Shaping a minibinder against a Mucilaginibacter nucleotidyltransferase domain protein

The target is a polymerase beta nucleotidyltransferase domain-containing protein from Mucilaginibacter, possibly just one domain of it. Its binding site spans helices, strands and loops, mixing hydrophobic patches with acidic side chains.

Target sequence: MQSIAKYQQLMLPVLKKYQIRRASIFGSVAKGYDTAESDVDLLIETEPGFTLFNLLQLEEEMATLLHKRVDLVEFDAIKQSIKEEVLQSAVVIL

Starting binder, 86 residues: HEEEEEEEEEGGGGSLKEEIRRERRKRRRRAALEELYELLPEYQQVTDPEERRELKALMRKIMEYLSDNPDPDEREVIEFVRRALQ

The predicted pose of the binder on its target:
């Protein structure tokens, strides 16, 4: 809970800078059992025309900001069945 | 079927996360190749020094990503672009 609010507060300005339409934290952070070593898993919806370069830049900026690995996953990049499972515990932040 | 929910990180969580990473890697590497194919011709046509530097930096960043354990086809594209940027 506290880690989600902290991550949201830190990440929101960067997500808005990259015009991310929607974002949700999933994985261990969303489930509340993350550690200092845990990655932050983030499910995002981008605007049309968002490039791989933009995605790599965003990941790098987030990792620098949070001092830990941030794994970005685009909504459209995963199978529907996986998406449904991820969303069961995901926490919407944008 | 409910095994996903009953399984701890080793069965459900780990397998799901590996599948997500595999799908992400596959999609990203395809996009990397497509972006290089679009950017290289543009770089060859542009004469403005600042724009050339920007395009070169973009392609180098993409190649850096693609250089993580590339398959033979990806390696060929990386080498081709690298030579073209010299």
């Amino acid at each position: 809970m506290q880690s989600i609010a902290k991550y949201q507060q830190l990440m929101l300005p960067v997500l808005k800078k990259y015009q991310i339409r929607r974002a949700s934290i999933f994985g261990s952070v969303a489930k509340g059992y993350d550690t200092a070593e845990s990655d932050v898993d983030l499910l995002i919806e981008t605007e049309p025309g968002f490039t791989l370069f933009n995605l790599l830049q965003l990941e790098e900026e987030m990792a620098t900001l949070l001092h830990k690995r941030v794994d970005l996953v685009e909504f459209d990049a995963i199978k529907q069945s996986i998406k449904e499972e991820v969303l069961q515990s995901a926490v919407v932040i944008l | 079927h409910e095994e996903e929910e009953e399984e701890e990180e080793e069965g459900g969580g780990g397998s799901l996360k590996e599948e997500i990473r595999r799908e992400r890697r596959k999609r990203r590497r395809r996009a990397a190749l497509e972006e290089l194919y679009e950017l290289l011709p543009e770089y060859q046509q542009v004469t403005d020094p600042e724009e050339r530097r920007e395009l070169k930096a973009l392609m180098r960043k993409i190649m850096e990503y693609l250089s993580d354990n590339p398959d033979p086809d990806e390696r060929e594209v990386i080498e081709f672009v690298r030579r073209a940027l010299q």

The binder's first helix runs from target Ile82, past the acidic Asp71 and Glu59, to Leu52. Its second helix meets target Phe53, Leu56 and Glu60. All structures and outcomes here come from computation, not from measurements of affinity. Each step alters the working design, the best so far, and is compared with it. Replacements always refer to binder residues.

1. Arg24Phe + Arg28Lys changes first-helix arginines that both form salt bridges with target Glu59 and hydrogen bonds to the Leu72 backbone. Arg24 also pairs with target Asp71, and Arg28 rests against target Leu52. The variant is predicted to bind far worse, and no reliable pose emerges. Losing the arginines' polar network is a likely cause, though the two effects cannot be separated.

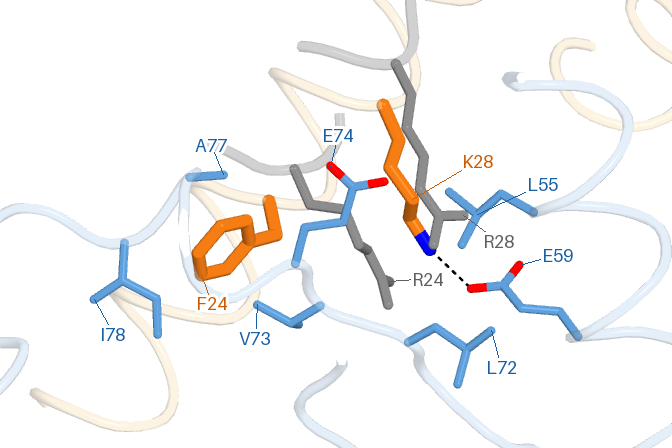
Arg24Phe + Arg28Lys near target Glu59, Leu72 and Val73, with old side chains gray, new ones orange and target residues blue. Here and below, any dashes link polar atoms that lie close in one sampled model; the text goes by what most predictions agree on, which may be fewer bonds.

2. Arg28Val alone replaces the side chain that reaches target Leu52, Glu59 and Leu72. The calculation strongly disfavors it and cannot place the binder with confidence. Valine is short and uncharged, so it presumably cannot supply either the salt bridge or the backbone hydrogen bond.

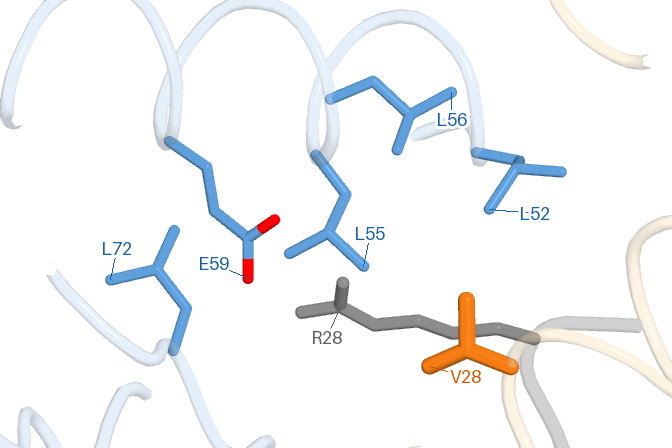
Arg28Val beside target Leu52, Glu59 and Leu72.

3. Ala32Gly removes a first-helix methyl group that only grazes target Leu52. The modelled interface improves, and Gly32 enters the working design. Glycine also makes little contact, while target Leu52 now lies against binder Tyr65 instead of Glu35. The extra room may let neighbors settle differently, outweighing glycine's usual cost to a helix.

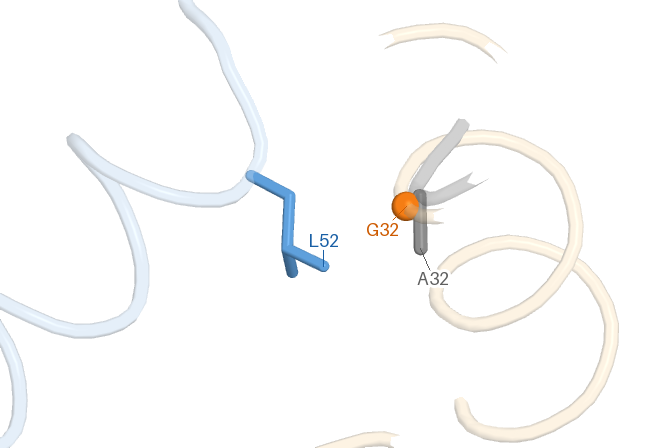
Ala32Gly next to target Leu52.

4. Tyr65Val exchanges the second-helix ring that covers target Leu52 and Leu56 for a small branched group. It comes out behind in the prediction. Val65 reaches only Leu56. The shorter reach probably explains the loss, even though binder Glu35 regains target Leu52 and binder Arg27 pairs with target Glu74.

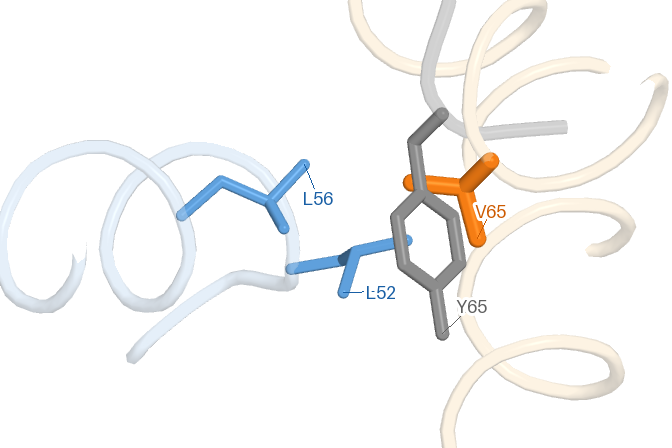
Tyr65Val with target Leu52 and Leu56.

5. Arg21Lys + Lys61Ala involves both helices. Arg21 pairs with target Asp39 and Asp71, close to the like-charged Arg69; Lys61 lies against target Phe53 and pairs with Glu60. The combination is predicted to destabilize the complex. Lys21 scarcely reaches Asp71, and Ala61 keeps only Phe53. Lost charge pairing is a plausible reason, but this step does not show at which position it matters.

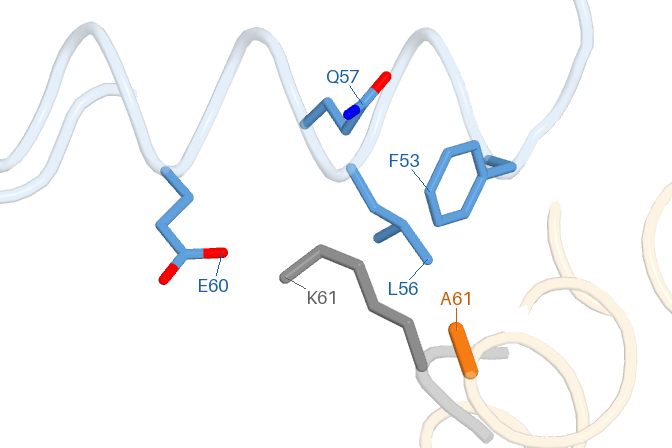
Lys61Ala near target Phe53 and Glu60.

6. Glu4Gln + Glu6Tyr removes negative charges from the binder's N-terminal loop, where neither residue has a lasting contact with the target. The prediction is essentially unchanged, and the pair is not kept. The new residues make no steady contact either, which probably explains the indifference.

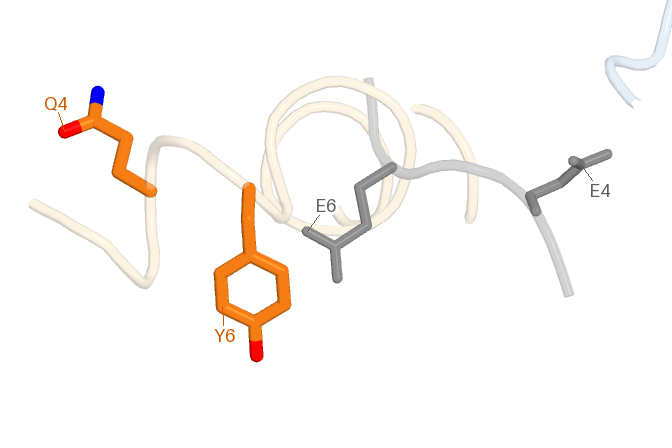
Glu4Gln + Glu6Tyr, with the old binder laid onto the new pose and no target residue close enough to draw.

7. Glu19Phe + Lys61Leu makes two charged positions hydrophobic. In the first helix, Glu19 pairs with target Lys79 and touches Ile82, while Lys61 meets target Phe53 and Glu60. The modelled interface deteriorates sharply. Phe19 lies against Lys79 and Ile82, and Leu61 against Phe53, but their salt bridges are gone. Binder Arg24 also loses its hydrogen bond to target Leu72, so the cost may extend beyond the replaced positions.

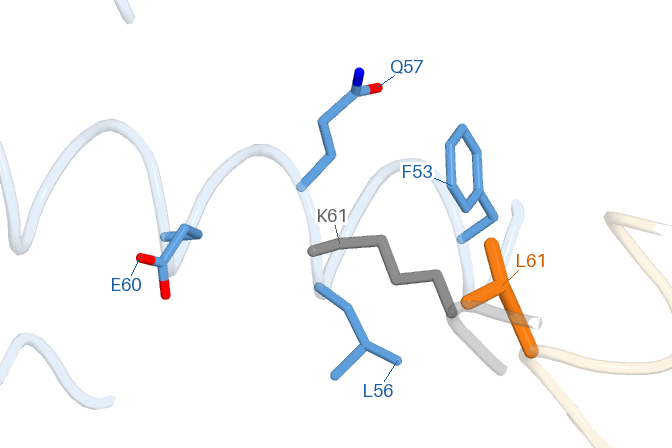
Lys61Leu near target Phe53, Leu56 and Glu60.

8. Glu8Gly removes a loop side chain that just brushes target Lys31. It comes out about level in the prediction and is not carried forward. Gly8 has no lasting contact. Elsewhere, binder Arg27 gains a salt bridge to target Glu74 and binder Tyr65 leaves target Leu52, changes that may be minor or may cancel.

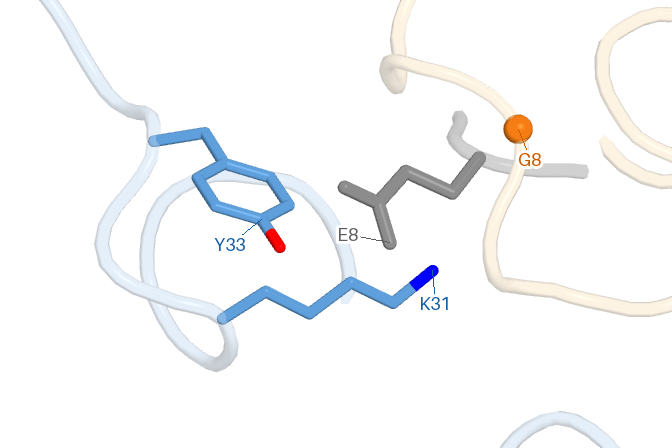
Glu8Gly with target Lys31 and Tyr33.

9. Arg24Phe + Glu35Asp alters the arginine that engages target Glu59, Asp71 and Leu72, along with a first-helix glutamate that touches target Thr51 and hydrogen-bonds to the backbone of Leu52 and Phe53. The pair is heavily disfavored by the calculation. With no dependable pose, new contacts cannot be read, but either replacement could break a polar anchor.

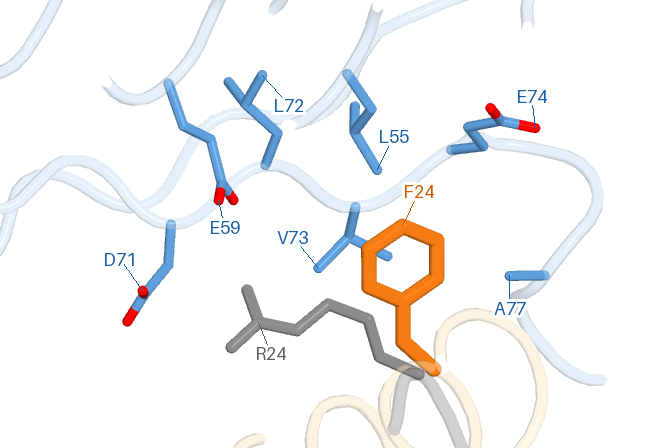
Arg24Phe among target Glu59, Asp71 and Leu72.

10. Arg24Ile + Tyr65Asn puts a hydrophobic residue where arginine meets target Glu59, Asp71 and Leu72, and a polar one where tyrosine covers target Leu52 and Leu56. This design is predicted to bind much worse. Ile24 touches only target Val73, and Asn65 only Leu56. Both seem mismatched, since isoleucine cannot pair with acids and asparagine offers leucines little nonpolar surface.

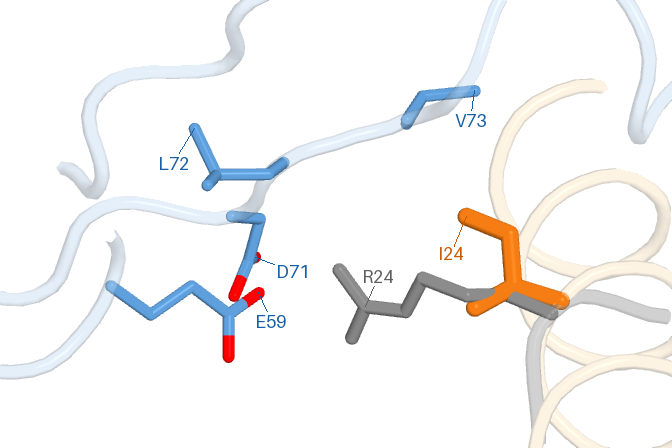
Arg24Ile near target Glu59, Asp71 and Val73.

11. Arg24Trp + Glu35Asn neutralizes the residues that engage, respectively, target Glu59, Asp71 and Leu72, and target Thr51 through Phe53. It falls far behind in the prediction, and the binder's placement is uncertain. Tryptophan brings bulk without positive charge, and asparagine is a shorter, weaker hydrogen-bond acceptor than glutamate; both may contribute.

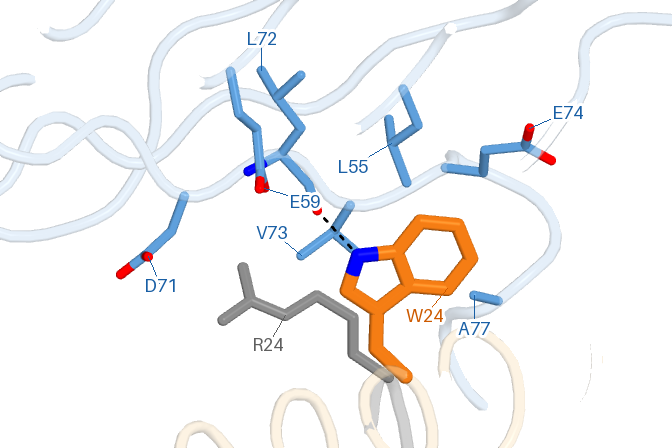
Arg24Trp among target Glu59, Asp71 and Leu72.

12. Glu6Pro + Arg27Gln changes a loop residue with no steady partner and a first-helix residue resting on target Ala77. The calculation shows no real preference, so the working design stands. Pro6 stays free of the target and Gln27 still meets Ala77, suggesting that this contact needs no positive charge.

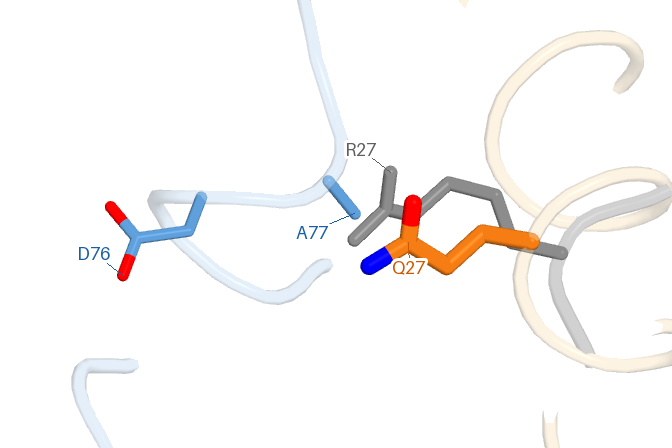
Arg27Gln beside target Asp76 and Ala77.

13. Gly32Phe + Tyr65Phe adds a ring where glycine hardly meets target Leu52, and removes the hydroxyl from the tyrosine on target Leu52 and Leu56. The pair is predicted to destabilize the complex greatly. Phe32 contacts target Leu52, Phe53 and Leu56, but the binder shifts and Phe65 keeps only Leu56. Binder Glu35 loses target Thr51 and its hydrogen bond to Leu52, and binder Lys61 parts from target Glu60. Bulk at position 32 may wedge the binder out of place, although the hydroxyl could matter too.

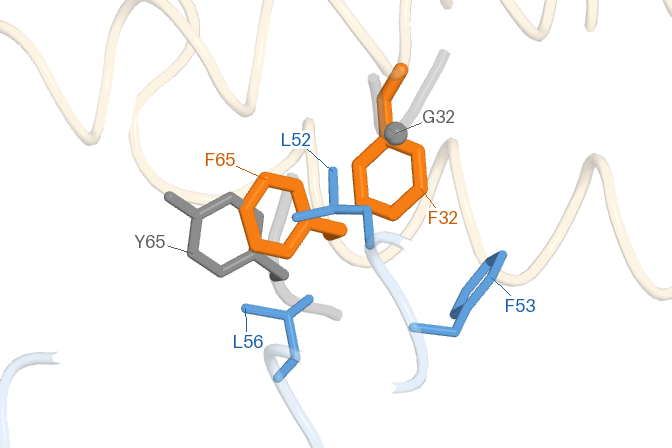
Gly32Phe + Tyr65Phe with target Leu52, Phe53 and Leu56.

14. Glu35Asp shortens by one methylene the side chain that touches target Thr51 and bonds to the backbone of Leu52 and Phe53. The modelled interface deteriorates severely. Asp35 retains only the Leu52 hydrogen bond, and new packing elsewhere on the first helix does not compensate. Because the charge is the same, reach and geometry appear decisive. This replacement alone could also account for step 9.

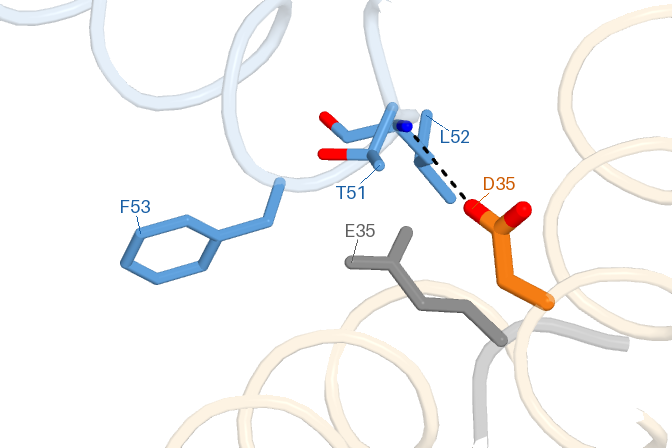
Glu35Asp at target Thr51, Leu52 and Phe53.

15. Leu58Gln + Ile62Val changes the second helix, where Leu58 lies against target Phe53 and Ile62 only skims target Leu52. The pair is favored by the calculation, and both join the working design. Gln58 maintains the Phe53 contact, and Val62 now meets that ring too. The smaller valine may let the helix fit more closely, but neither replacement is tested alone.

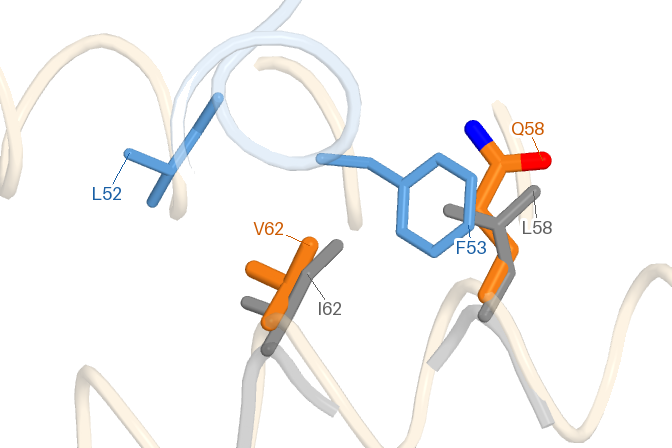
Leu58Gln + Ile62Val with target Leu52 and Phe53.

16. His1Ser + Lys61Ala alters the binder's first residue, which has no steady partner, and the lysine now touching target Phe53, Leu56 and Gln57 and pairing with Glu60. The variant is predicted to bind about as well and is set aside. Ser1 stays free, and Ala61 keeps only Phe53. The Glu60 salt bridge thus looks dispensable here, hinting that positions 21 and 19 mattered in steps 5 and 7, although those used an earlier working design.

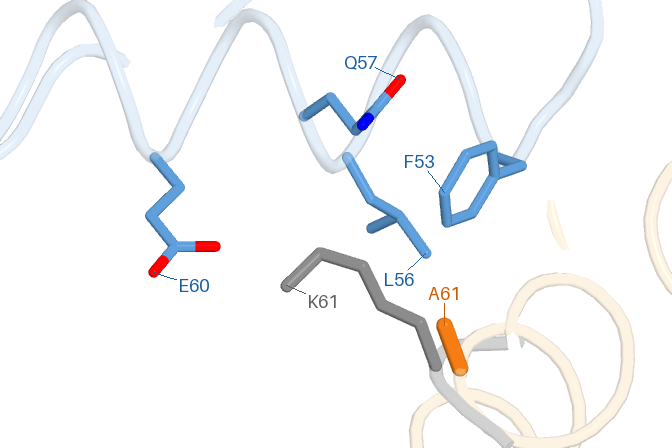
Lys61Ala facing target Phe53, Leu56, Gln57 and Glu60.

17. Ile20Phe + Arg28Ile enlarges a first-helix residue on target Val73 and Ile82, and replaces the arginine that engages target Leu52, Leu55, Glu59 and Leu72. It comes out far behind in the prediction. Phe20 adds target Phe26 and Ile28 keeps Leu52 and Leu55, but the arginine's polar bonds vanish and the binder moves. As in step 2, hydrophobic contact seems no substitute for those bonds; the share due to Phe20 is unknown.

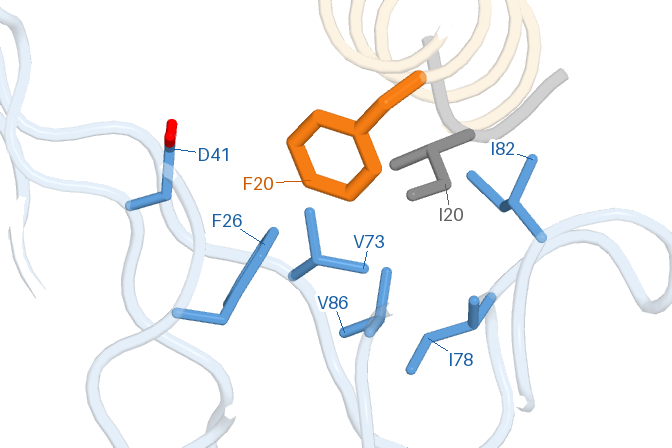
Ile20Phe among target Phe26, Val73 and Ile82.

18. Glu19Val + Arg24Lys replaces the glutamate on target Lys79 and Ile82, and the arginine currently bonded to target Glu59 and Leu72. The modelled interface holds about steady, and neither is adopted. Val19 keeps Ile82, while Lys24 forms a salt bridge with target Asp71. Keeping a positive charge at position 24 may be what distinguishes this variant from those with uncharged residues there.

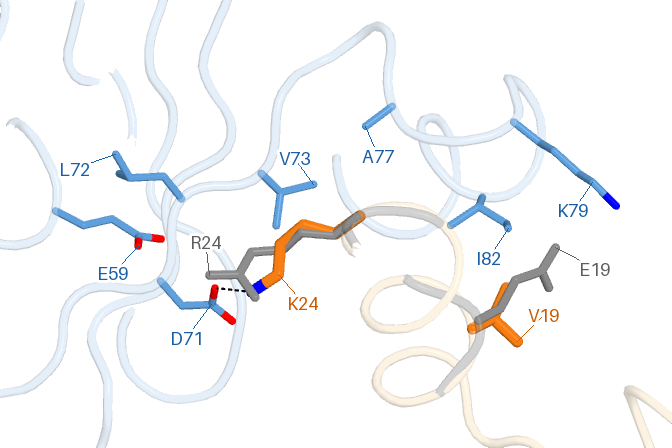
Glu19Val + Arg24Lys near target Glu59, Asp71, Lys79 and Ile82.

19. Lys17Met + Glu23Gln neutralizes two first-helix residues. Lys17 has no steady contact in the working design, and Glu23 lightly brushes target Ala77 and Ile78. The pair is predicted to bind better and is kept. Met17 and binder Ile20 now meet target Phe26, while Gln23 rests on Ile78 and hydrogen-bonds to the target Lys79 backbone. Flexible, nonpolar methionine suits an aromatic neighbor, and an amide suits backbone groups. Together they plausibly outweigh the salt bridge lost between binder Glu19 and target Lys79.

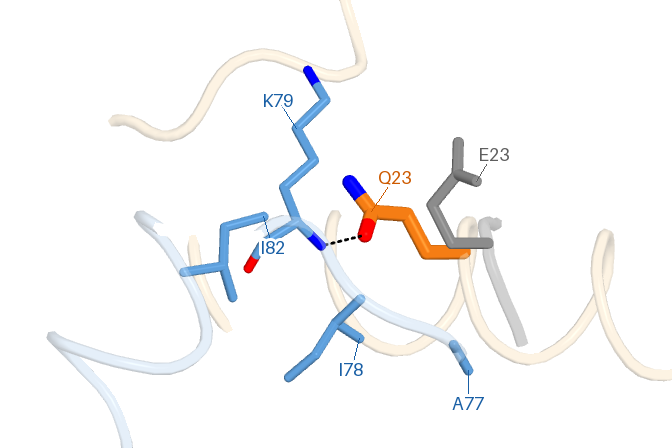
Glu23Gln beside target Ala77, Ile78 and Lys79.

The best design overall carries Lys17Met + Glu23Gln + Ala32Gly + Leu58Gln + Ile62Val. It is predicted to bind far better than the starting binder, and its interface is modelled with confidence.

Final sequence: HEEEEEEEEEGGGGSLMEEIRRQRRKRRRRAGLEELYELLPEYQQVTDPEERRELKAQMRKVMEYLSDNPDPDEREVIEFVRRALQ

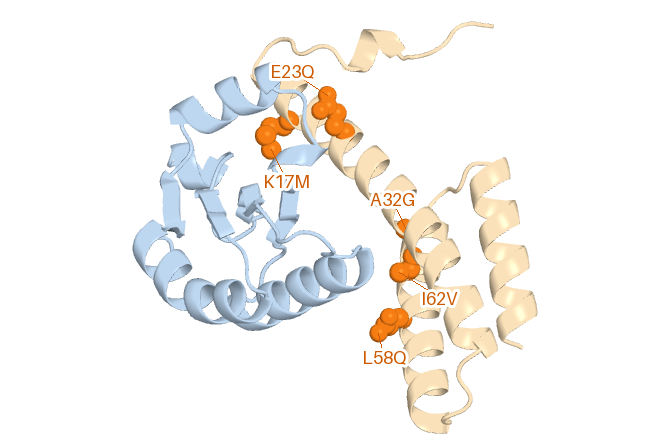
The whole final complex, with the target pale blue, the binder pale orange and side chains that differ from the start as orange spheres.

The predictions favor a binder with long polar anchors on its first helix. The clearest are Arg28, reaching target Glu59 and the Leu72 backbone, and Glu35, reaching the backbone of target Leu52 and Phe53. Position 24, near target Asp71, appears to need a positive charge from arginine or lysine, though that evidence comes from paired replacements.

Around these anchors, the calculation favors close packing: glycine at binder position 32, tyrosine at 65 over target Leu52 and Leu56, and Gln58 with Val62 against target Phe53. At the other end of the site, the favored design sets nonpolar Leu16, Met17 and Ile20 on the patch formed by target Phe26, Val73 and Ile82, with binder Gln23 bonding to nearby backbone.

The changes to avoid, by these predictions, are shortening the anchors at 28 and 35, trading the arginines at 24 and 28 for hydrophobic residues, and probably crowding position 32. The replacements tried in the binder's N-terminal loop appear to make little difference.